# A helical minibinder against a bL12 domain protein

The starting design is a 65-residue minibinder with three helices and no well-defined position on its target, a Dictyobacter protein containing a large ribosomal subunit protein bL12 C-terminal domain. All structures and binding outcomes here are computed, and none is measured.

Target sequence: MHIFGGFKNRSQQWEPEKPSFTSLQEEIVWDLTYKGKIFAIKTYRVRTGVGLREAKQAVESIERELKAAANPYMDTDKLQSMVQAGQKLQAIKYYREMTGVGLKEAKEAVDWLGASLCNR

Starting binder: NLHAILFKIFKSLPGIKDPKELYKEGRRRFEEYLKKNGIKYSLEVAYSFRFDFSLYSKVLKALNQ

Co-folded model of the target and the binder:
Amino acid sequence: MHIFGGFKNRSQQWEPEKPSFTSLQEEIVWDLTYKGKIFAIKTYRVRTGVGLREAKQAVESIERELKAAANPYMDTDKLQSMVQAGQKLQAIKYYREMTGVGLKEAKEAVDWLGASLCNR
Amino acid sequence: NLHAILFKIFKSLPGIKDPKELYKEGRRRFEEYLKKNGIKYSLEVAYSFRFDFSLYSKVLKALNQ
């Protein structure tokens, strides 16, 4: 009988074990990613002792910054597509925009990606 | 630059084919680097790790066909 992960008992739901965090900001980002906003707000209140309104405002500020950041999965899909299409100069430019590395480092990374992603 | 460090970390990993193990070992080495260099965790640090992990995961998928 299969319920969710095919495990042998009722605890067959697989969830990543929550890491230990020193940084409150890192913990809130983790909670927002895997647990949701309500849980993140609870964590913020526990760690800081502030009231609900203040915790909600702080978590929502972090959430807005996280959503404004480029989606790394979508960003790397775009980079992969450029490399596989042979658009090396465009890929180097994009890599620099996303990572802030110098031209030499970007060219090295794009060359490595091309060698790895393209069987030629 | 954190992306330069992450590129070196993932490129040098010992033939890990499982994305879960890649994440664990990559994160472990990166956290060690952050601690050793006194770098505070931030949204930029989190994005940097997620970007490079995602990229290296795609490379592993291509190499395993």

Each round mutates the reference, meaning the best binder so far. Mutations always belong to the binder, and the residues they contact belong to the target.

## Round 1: R50L+S54D

Arg50 and Ser54, in helix 3 of the binder, begin without assignable contacts. Predicted affinity for the R50L+S54D variant goes up sharply, and it becomes the reference.

Leu50 now lies against target Met1, Trp30, Thr33 and Tyr34, while Asp54 touches Met1 and hydrogen bonds to Tyr34 and Thr76. Leucine plausibly suits this largely nonpolar patch better than charged arginine, though either mutation could contribute.

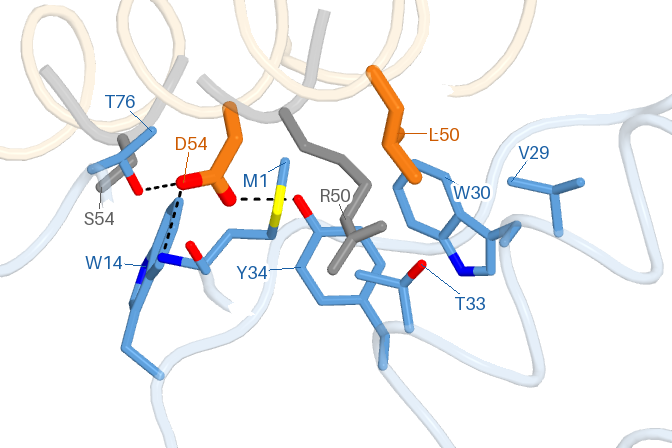
R50L+S54D near target Trp30, Tyr34 and Thr76, with old side chains gray, new ones orange and target residues blue. In every panel, a dashed line is a polar contact in that particular model; only those that persist from model to model count as bonds in the text.

## Round 2: L50F+V59L+A62L

Three side chains grow along helix 3: Leu50 at the target's Trp30 patch, Val59 against Trp112, Ser116 and Leu117, and Ala62 against Leu117. With L50F+V59L+A62L, the binder's predicted hold loosens greatly.

No reliable arrangement emerges. The combined bulk may keep the helix from seating.

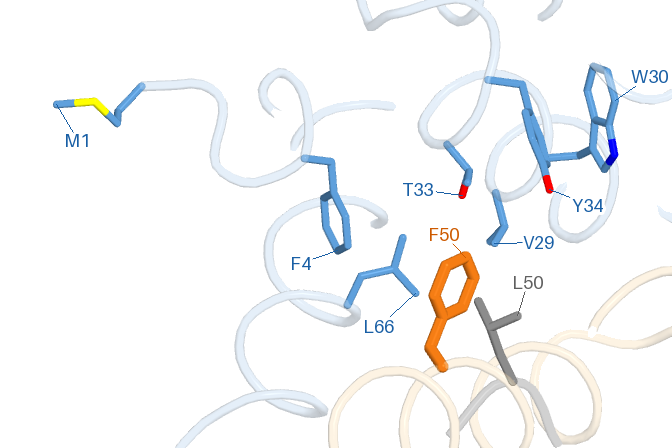
L50F among target Trp30, Thr33 and Tyr34.

## Round 3: A46Q+L63Q

In helix 3, Ala46 only grazes target Val29, as Leu63 does Ser116. The model suggests that A46Q+L63Q leaves affinity higher than before, and both mutations are kept.

Gln46 rests on target Glu26 and Val29 and hydrogen bonds to the Glu26 backbone, while Gln63 merely brushes Ser116 and Arg120. The longer reach and amide of Gln46 offer a plausible explanation, although that mutation is not tested alone.

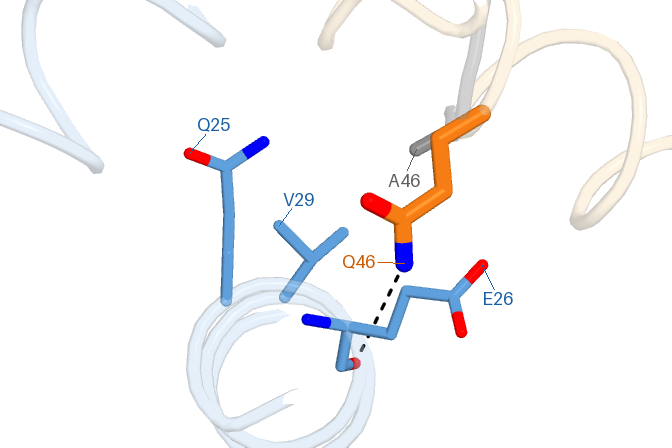
A46Q beside target Gln25, Glu26 and Val29.

## Round 4: K20I+F53P+Q63L

Lys20 in helix 2 lies along target Glu17, Lys18 and Pro19, forming a salt bridge with Glu17. In helix 3, Phe53 meets Pro16 and Trp30, and Gln63 is peripheral. Computed for K20I+F53P+Q63L: much weaker binding.

The binder loses its defined placement. Proline is a natural suspect, since it removes an aromatic ring and interrupts helical hydrogen bonding.

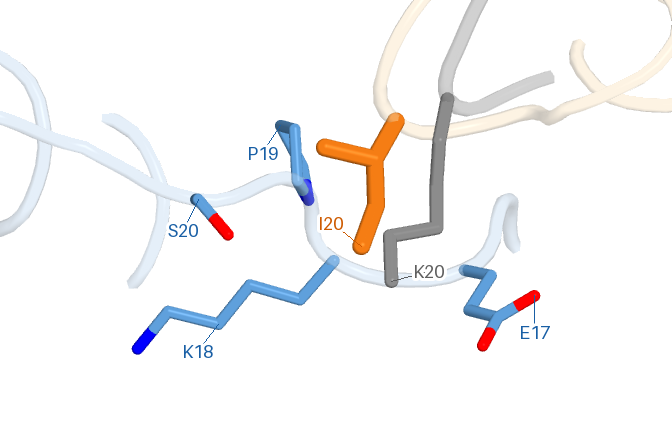
K20I overlaid on the reference pose, near target Glu17, Lys18 and Pro19.

## Round 5: A4R+K20R

Arginine replaces Ala4 in helix 1, which skims target Val101 and Glu105, and Lys20, the partner of Glu17. Once A4R+K20R is in the sequence, affinity is expected to be far lower.

There is no dependable complex to explain why. K20R preserves charge, so crowding at position 4 is one possibility.

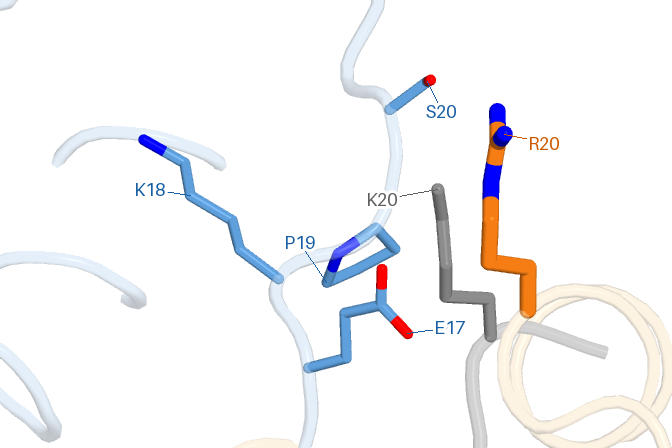
K20R overlaid on the reference pose, beside target Glu17 and Pro19.

## Round 6: F7M+D54N

Phe7 in helix 1 contacts target Glu108, Ala109 and Trp112, while Asp54 bonds to Tyr34 and Thr76. The F7M+D54N variant's modelled engagement fades markedly.

Met7 retains Ala109 and Trp112 but not Glu108. Asn54 keeps the hydrogen bonds but no longer presses against Thr76. Losing the ring or the charge may matter, but these modest shifts hardly explain so large a drop.

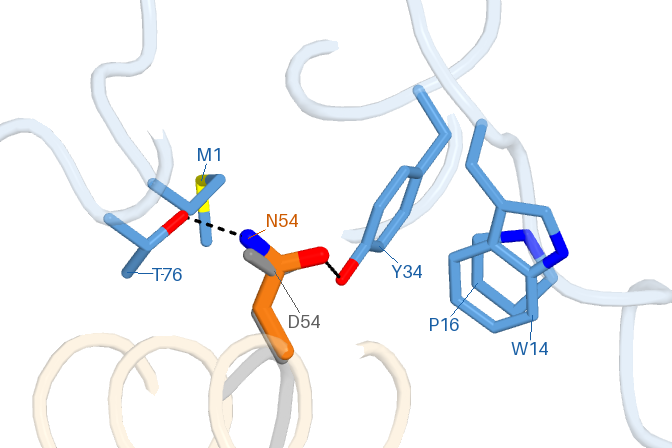
D54N beside target Tyr34 and Thr76.

## Round 7: N1A+F53P

The binder's terminal Asn1 touches target Val101 and hydrogen bonds to the backbone of Thr99 and Gly100. Phe53 sits against Pro16 and Trp30. Predicted affinity for N1A+F53P goes down steeply.

Again a variant with Pro53 has no settled position, which strengthens the suspicion that proline distorts helix 3. Alanine also removes the amide at position 1.

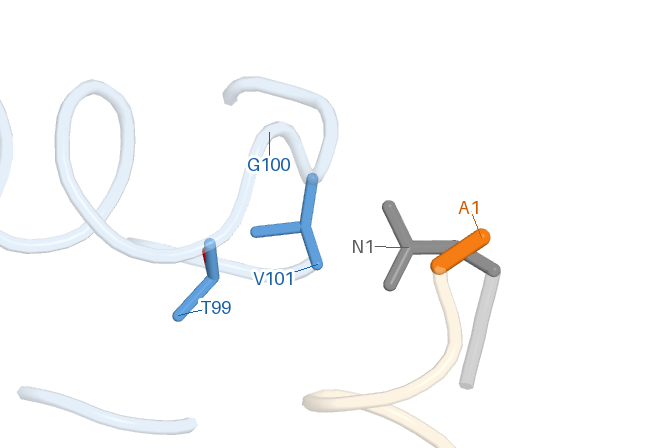
N1A overlaid on the reference pose, near target Thr99, Gly100 and Val101.

## Round 8: Y23M+L50I

Tyr23 in helix 2 covers target Pro19, Phe21 and Trp30, and Leu50 also meets Trp30. With Y23M+L50I, the computed hold loosens considerably.

Met23 finds no lasting partner, and Ile50 touches target Thr33 and Tyr34 instead. Both positions thus give up Trp30, suggesting that shape matters here as well as hydrophobicity.

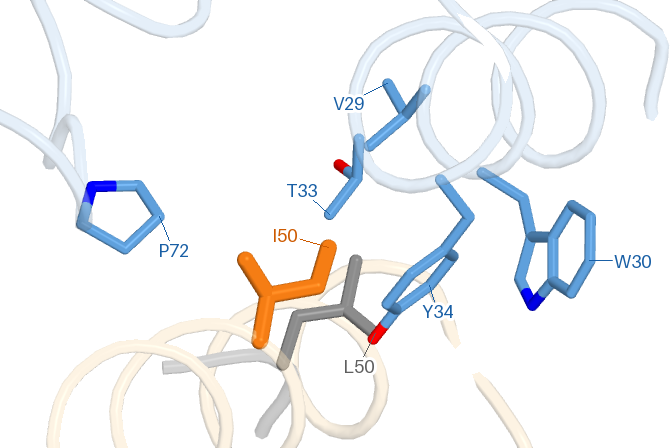
L50I near target Trp30, Thr33 and Tyr34.

## Round 9: N1S+D54S

Serine replaces Asn1, bonded to the target backbone at Thr99 and Gly100, and Asp54, bonded to Tyr34 and Thr76. The model suggests that N1S+D54S leaves affinity about where it was, so the reference stands.

Ser1 still bonds to target Thr99. Ser54 bonds to Tyr34 and touches Trp14, and the binder's Leu50 backbone gains a bond to Tyr34. A negative charge at position 54 appears dispensable in this setting.

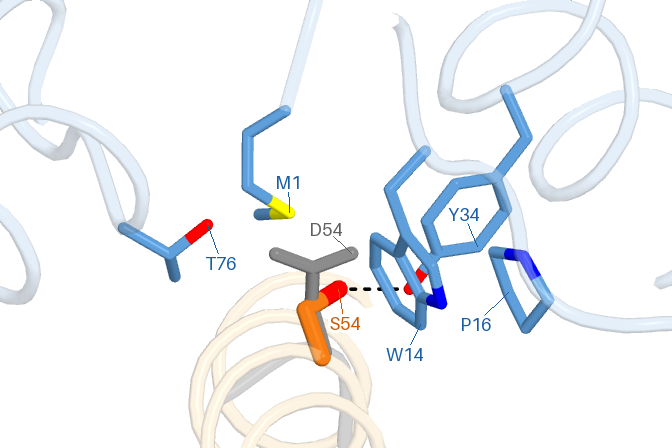
D54S near target Trp14, Tyr34 and Thr76.

## Round 10: Y23K+A62V

Tyr23 occupies the target patch of Pro19, Phe21 and Trp30, whereas Ala62 just reaches Leu117 and Arg120. Computed for Y23K+A62V: far weaker binding.

The binder's placement becomes uncertain. Lysine probably substitutes poorly for a flat ring among nonpolar neighbors, and valine favors helices less than alanine does.

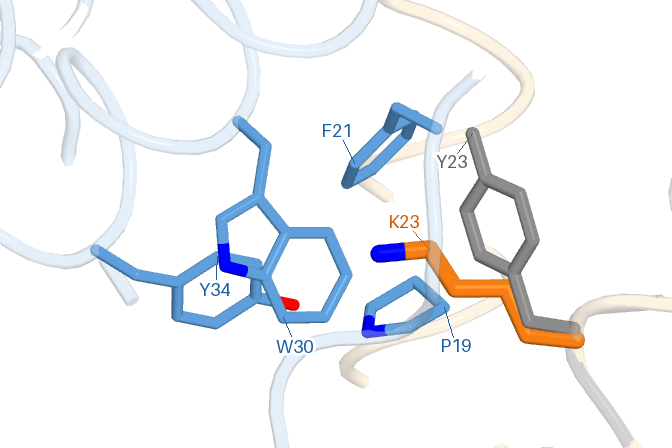
Y23K overlaid on the reference pose, among target Pro19, Phe21 and Trp30.

## Round 11: H3L+K61L

His3 in helix 1 leans on target Thr99, and Lys61 in helix 3 on Trp14. Once H3L+K61L is present, predicted affinity is much lower.

Both leucines keep those partners, but binder Asn1 loses its bond to Gly100, and Phe51 parts from Met98 and Thr99. The cost may therefore be indirect.

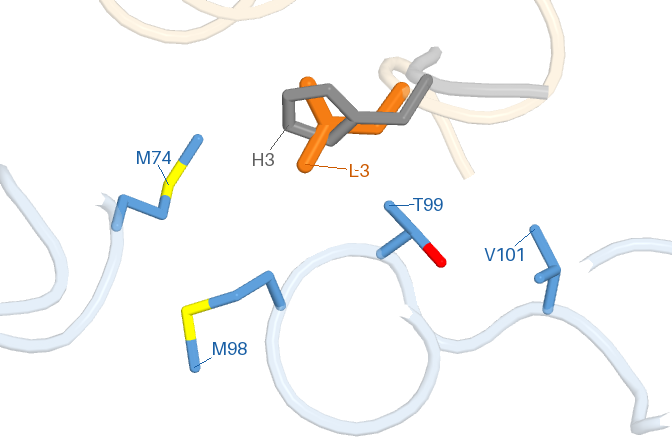
H3L near target Met98 and Thr99.

## Round 12: L43Y+L50E

Leu43, early in helix 3, contacts target Gln25, Ile62 and Glu65, while Leu50 rests on Trp30. The L43Y+L50E variant's engagement is predicted to fade severely.

Tyr43 hydrogen bonds to target Gln25 and Glu65, and Glu50 bonds to Tyr34 but leaves Trp30. The new bonds may not repay the cost of stripping water from a carboxylate and losing nonpolar contact.

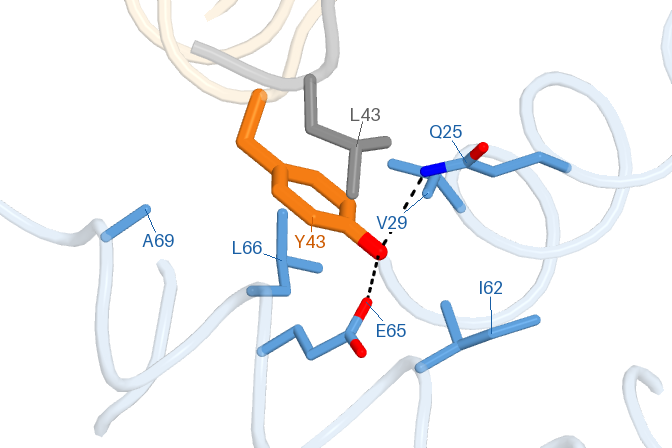
L43Y among target Gln25, Glu65 and Leu66.

## Round 13: E44I+Y56L

In helix 3, Glu44 touches target Ala69, and Tyr56 lies against Trp112. Predicted affinity for E44I+Y56L falls a long way.

No clear binding mode remains, leaving the cause open. Branched leucine might fit Trp112 poorly, or position 44 might need a polar residue.

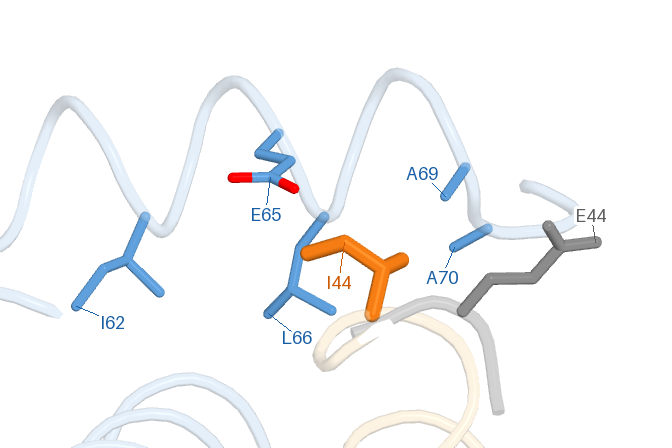
E44I overlaid on the reference pose, near target Glu65 and Ala69.

## Round 14: F53I+S57Q

Phe53 spans target Pro16 and Trp30, and Ser57, a helical turn away, touches Trp14. With F53I+S57Q, the modelled hold loosens greatly.

Gln57 keeps Trp14, but Ile53 loses the ring's partners and only grazes Tyr34. Isoleucine seems to lack the reach and flat face that this site favors.

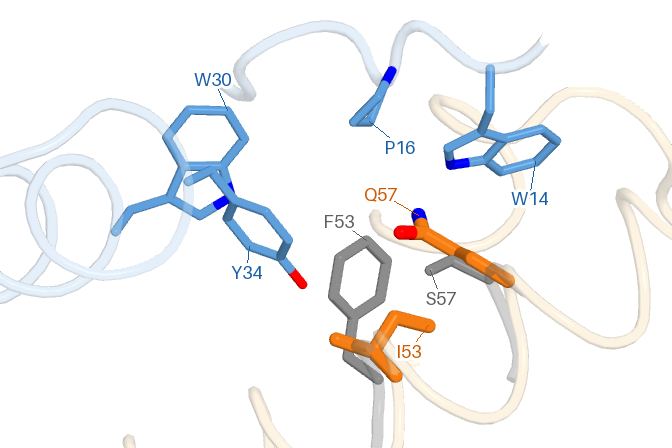
F53I+S57Q near target Trp14, Pro16, Trp30 and Tyr34.

## Round 15: K20V+Y56M

Lys20 pairs with Glu17 on a target loop, and Tyr56 contacts Trp112. The model suggests that K20V+Y56M raises affinity, and this variant becomes the reference.

Val20 lies against target Glu17 and Pro19, and Met56 keeps Trp112. Binder His3 gains contact with Met74, as does Ala62 with Leu117. The salt bridge is evidently not essential. Compact valine or flexible methionine may let the helices settle better, but their effects cannot be separated.

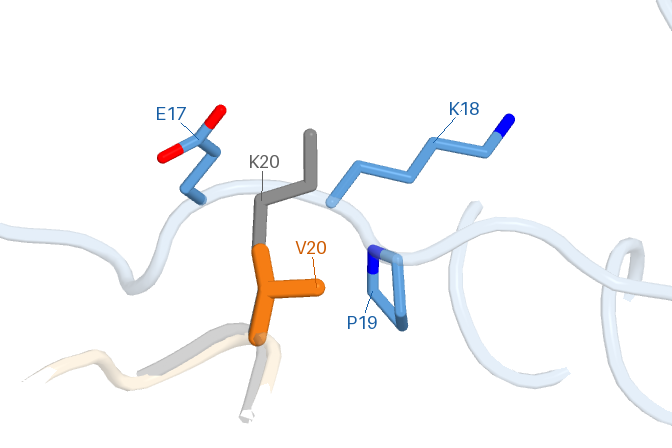
K20V beside target Glu17, Lys18 and Pro19.

## Round 16: F53Y+D54E

Phe53, against target Pro16 and Trp30, gains a hydroxyl. Asp54, touching Met1 and bonded to Tyr34 and Thr76, gains a methylene. Computed for F53Y+D54E: much weaker binding.

These conservative changes leave the binder without a convincing position, suggesting little spare room at the middle of helix 3.

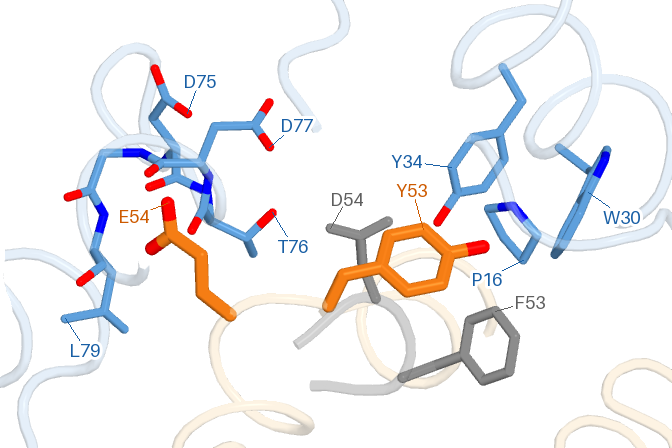
F53Y+D54E overlaid on the reference pose, near target Pro16, Trp30, Tyr34 and Thr76.

## Round 17: F7L+D54H+A62L

Phe7 meets target Ala109 and Trp112, Asp54 links Tyr34 and Thr76, and Ala62 touches Leu117. With F7L+D54H+A62L in the sequence, expected affinity is far lower.

The leucines retain their partners. His54 reaches the target's Phe7 and Trp14 but loses the Thr76 hydrogen bond. The Ser54 variant lacks that bond without penalty, so added bulk or loss of the binder's Phe7 ring is a likelier cause.

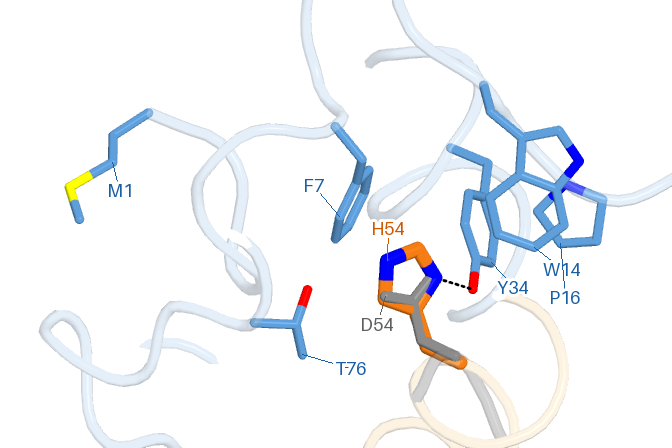
D54H among target Phe7, Trp14, Tyr34 and Thr76.

## Round 18: N1S+Y47V+F51L

Asn1 bonds to the target backbone at Thr99 and Gly100. In helix 3, Tyr47 contacts Met1, Ile3, Leu66, Ala70 and Met74, and Phe51 contacts Met74, Thr76 and Thr99. The N1S+Y47V+F51L variant's predicted engagement intensifies, and all three mutations are kept.

Ser1 holds the Thr99 bond, Val47 makes only glancing contacts, and Leu51 nestles against target Phe4, Met74 and Met98. Binder Leu50 and Asp54 also gain Phe4. The smaller side chains may together make room for that ring.

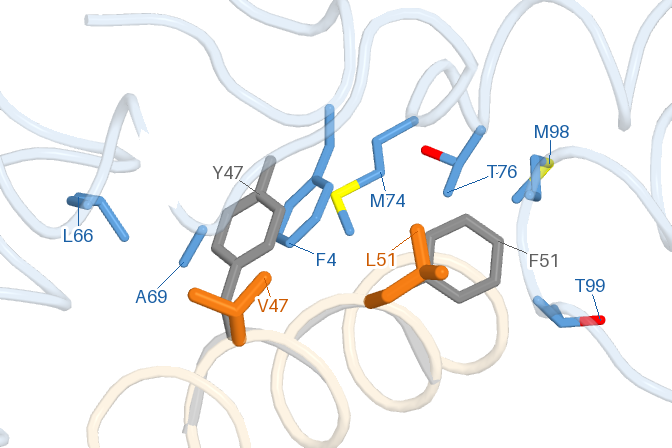
Y47V+F51L near target Phe4, Leu66, Met74 and Met98.

## Round 19: F53M+K58Q

Phe53 rests on target Pro16 and Trp30. Lys58, further along helix 3, touches Trp14, hydrogen bonds to Thr76 and forms a salt bridge with Asp77. Predicted affinity for F53M+K58Q goes down sharply, and the reference stands.

The complex is no longer well defined. Losing the ring, the charge pair or both could be responsible.

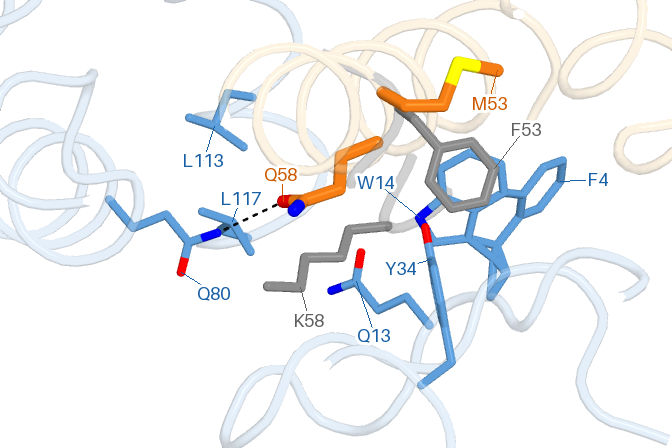
F53M+K58Q near target Trp14, Tyr34 and Gln80.

## What the target asks of a binder

The best design comes from round 18 and carries N1S+K20V+A46Q+Y47V+R50L+F51L+S54D+Y56M+L63Q. Its interface is modelled with confidence, and its predicted binding is far better than at the start.

Final binder: SLHAILFKIFKSLPGIKDPVELYKEGRRRFEEYLKKNGIKYSLEVQVSFLLDFDLMSKVLKAQNQ

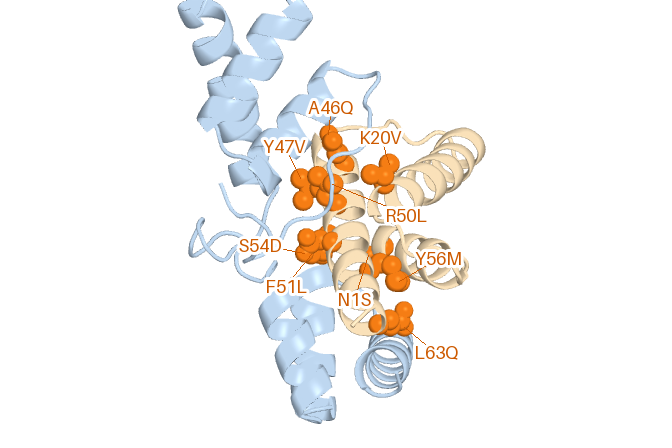
The final complex, with the target pale blue, the binder pale orange and side chains that differ from the start as orange spheres.

The predictions favor an interface centered on helix 3. Binder Leu50 and Phe53, with Tyr23 from helix 2, supply a leucine and aromatic rings around target Trp30. Moderately sized aliphatic residues at 47 and 51 appear to accommodate target Phe4. Nonpolar Phe7, Met56 and Val59 gather on target Trp112, while Leu55 meets Leu79 and Leu113. At position 20, valine serves without a salt bridge.

The favored polar contacts run from binder Gln46 to the Glu26 backbone and from Asp54 to Tyr34 and Thr76, with serine also tolerated at 54. Binder Arg27 and Lys58 form salt bridges with target Glu26 and Asp77, respectively.

The predictions disfavor proline in helix 3, charge at 50, replacement of the rings at 7, 23 and 53, and extra bulk at 54 or 62. Because every round combines mutations, each of these preferences remains an inference.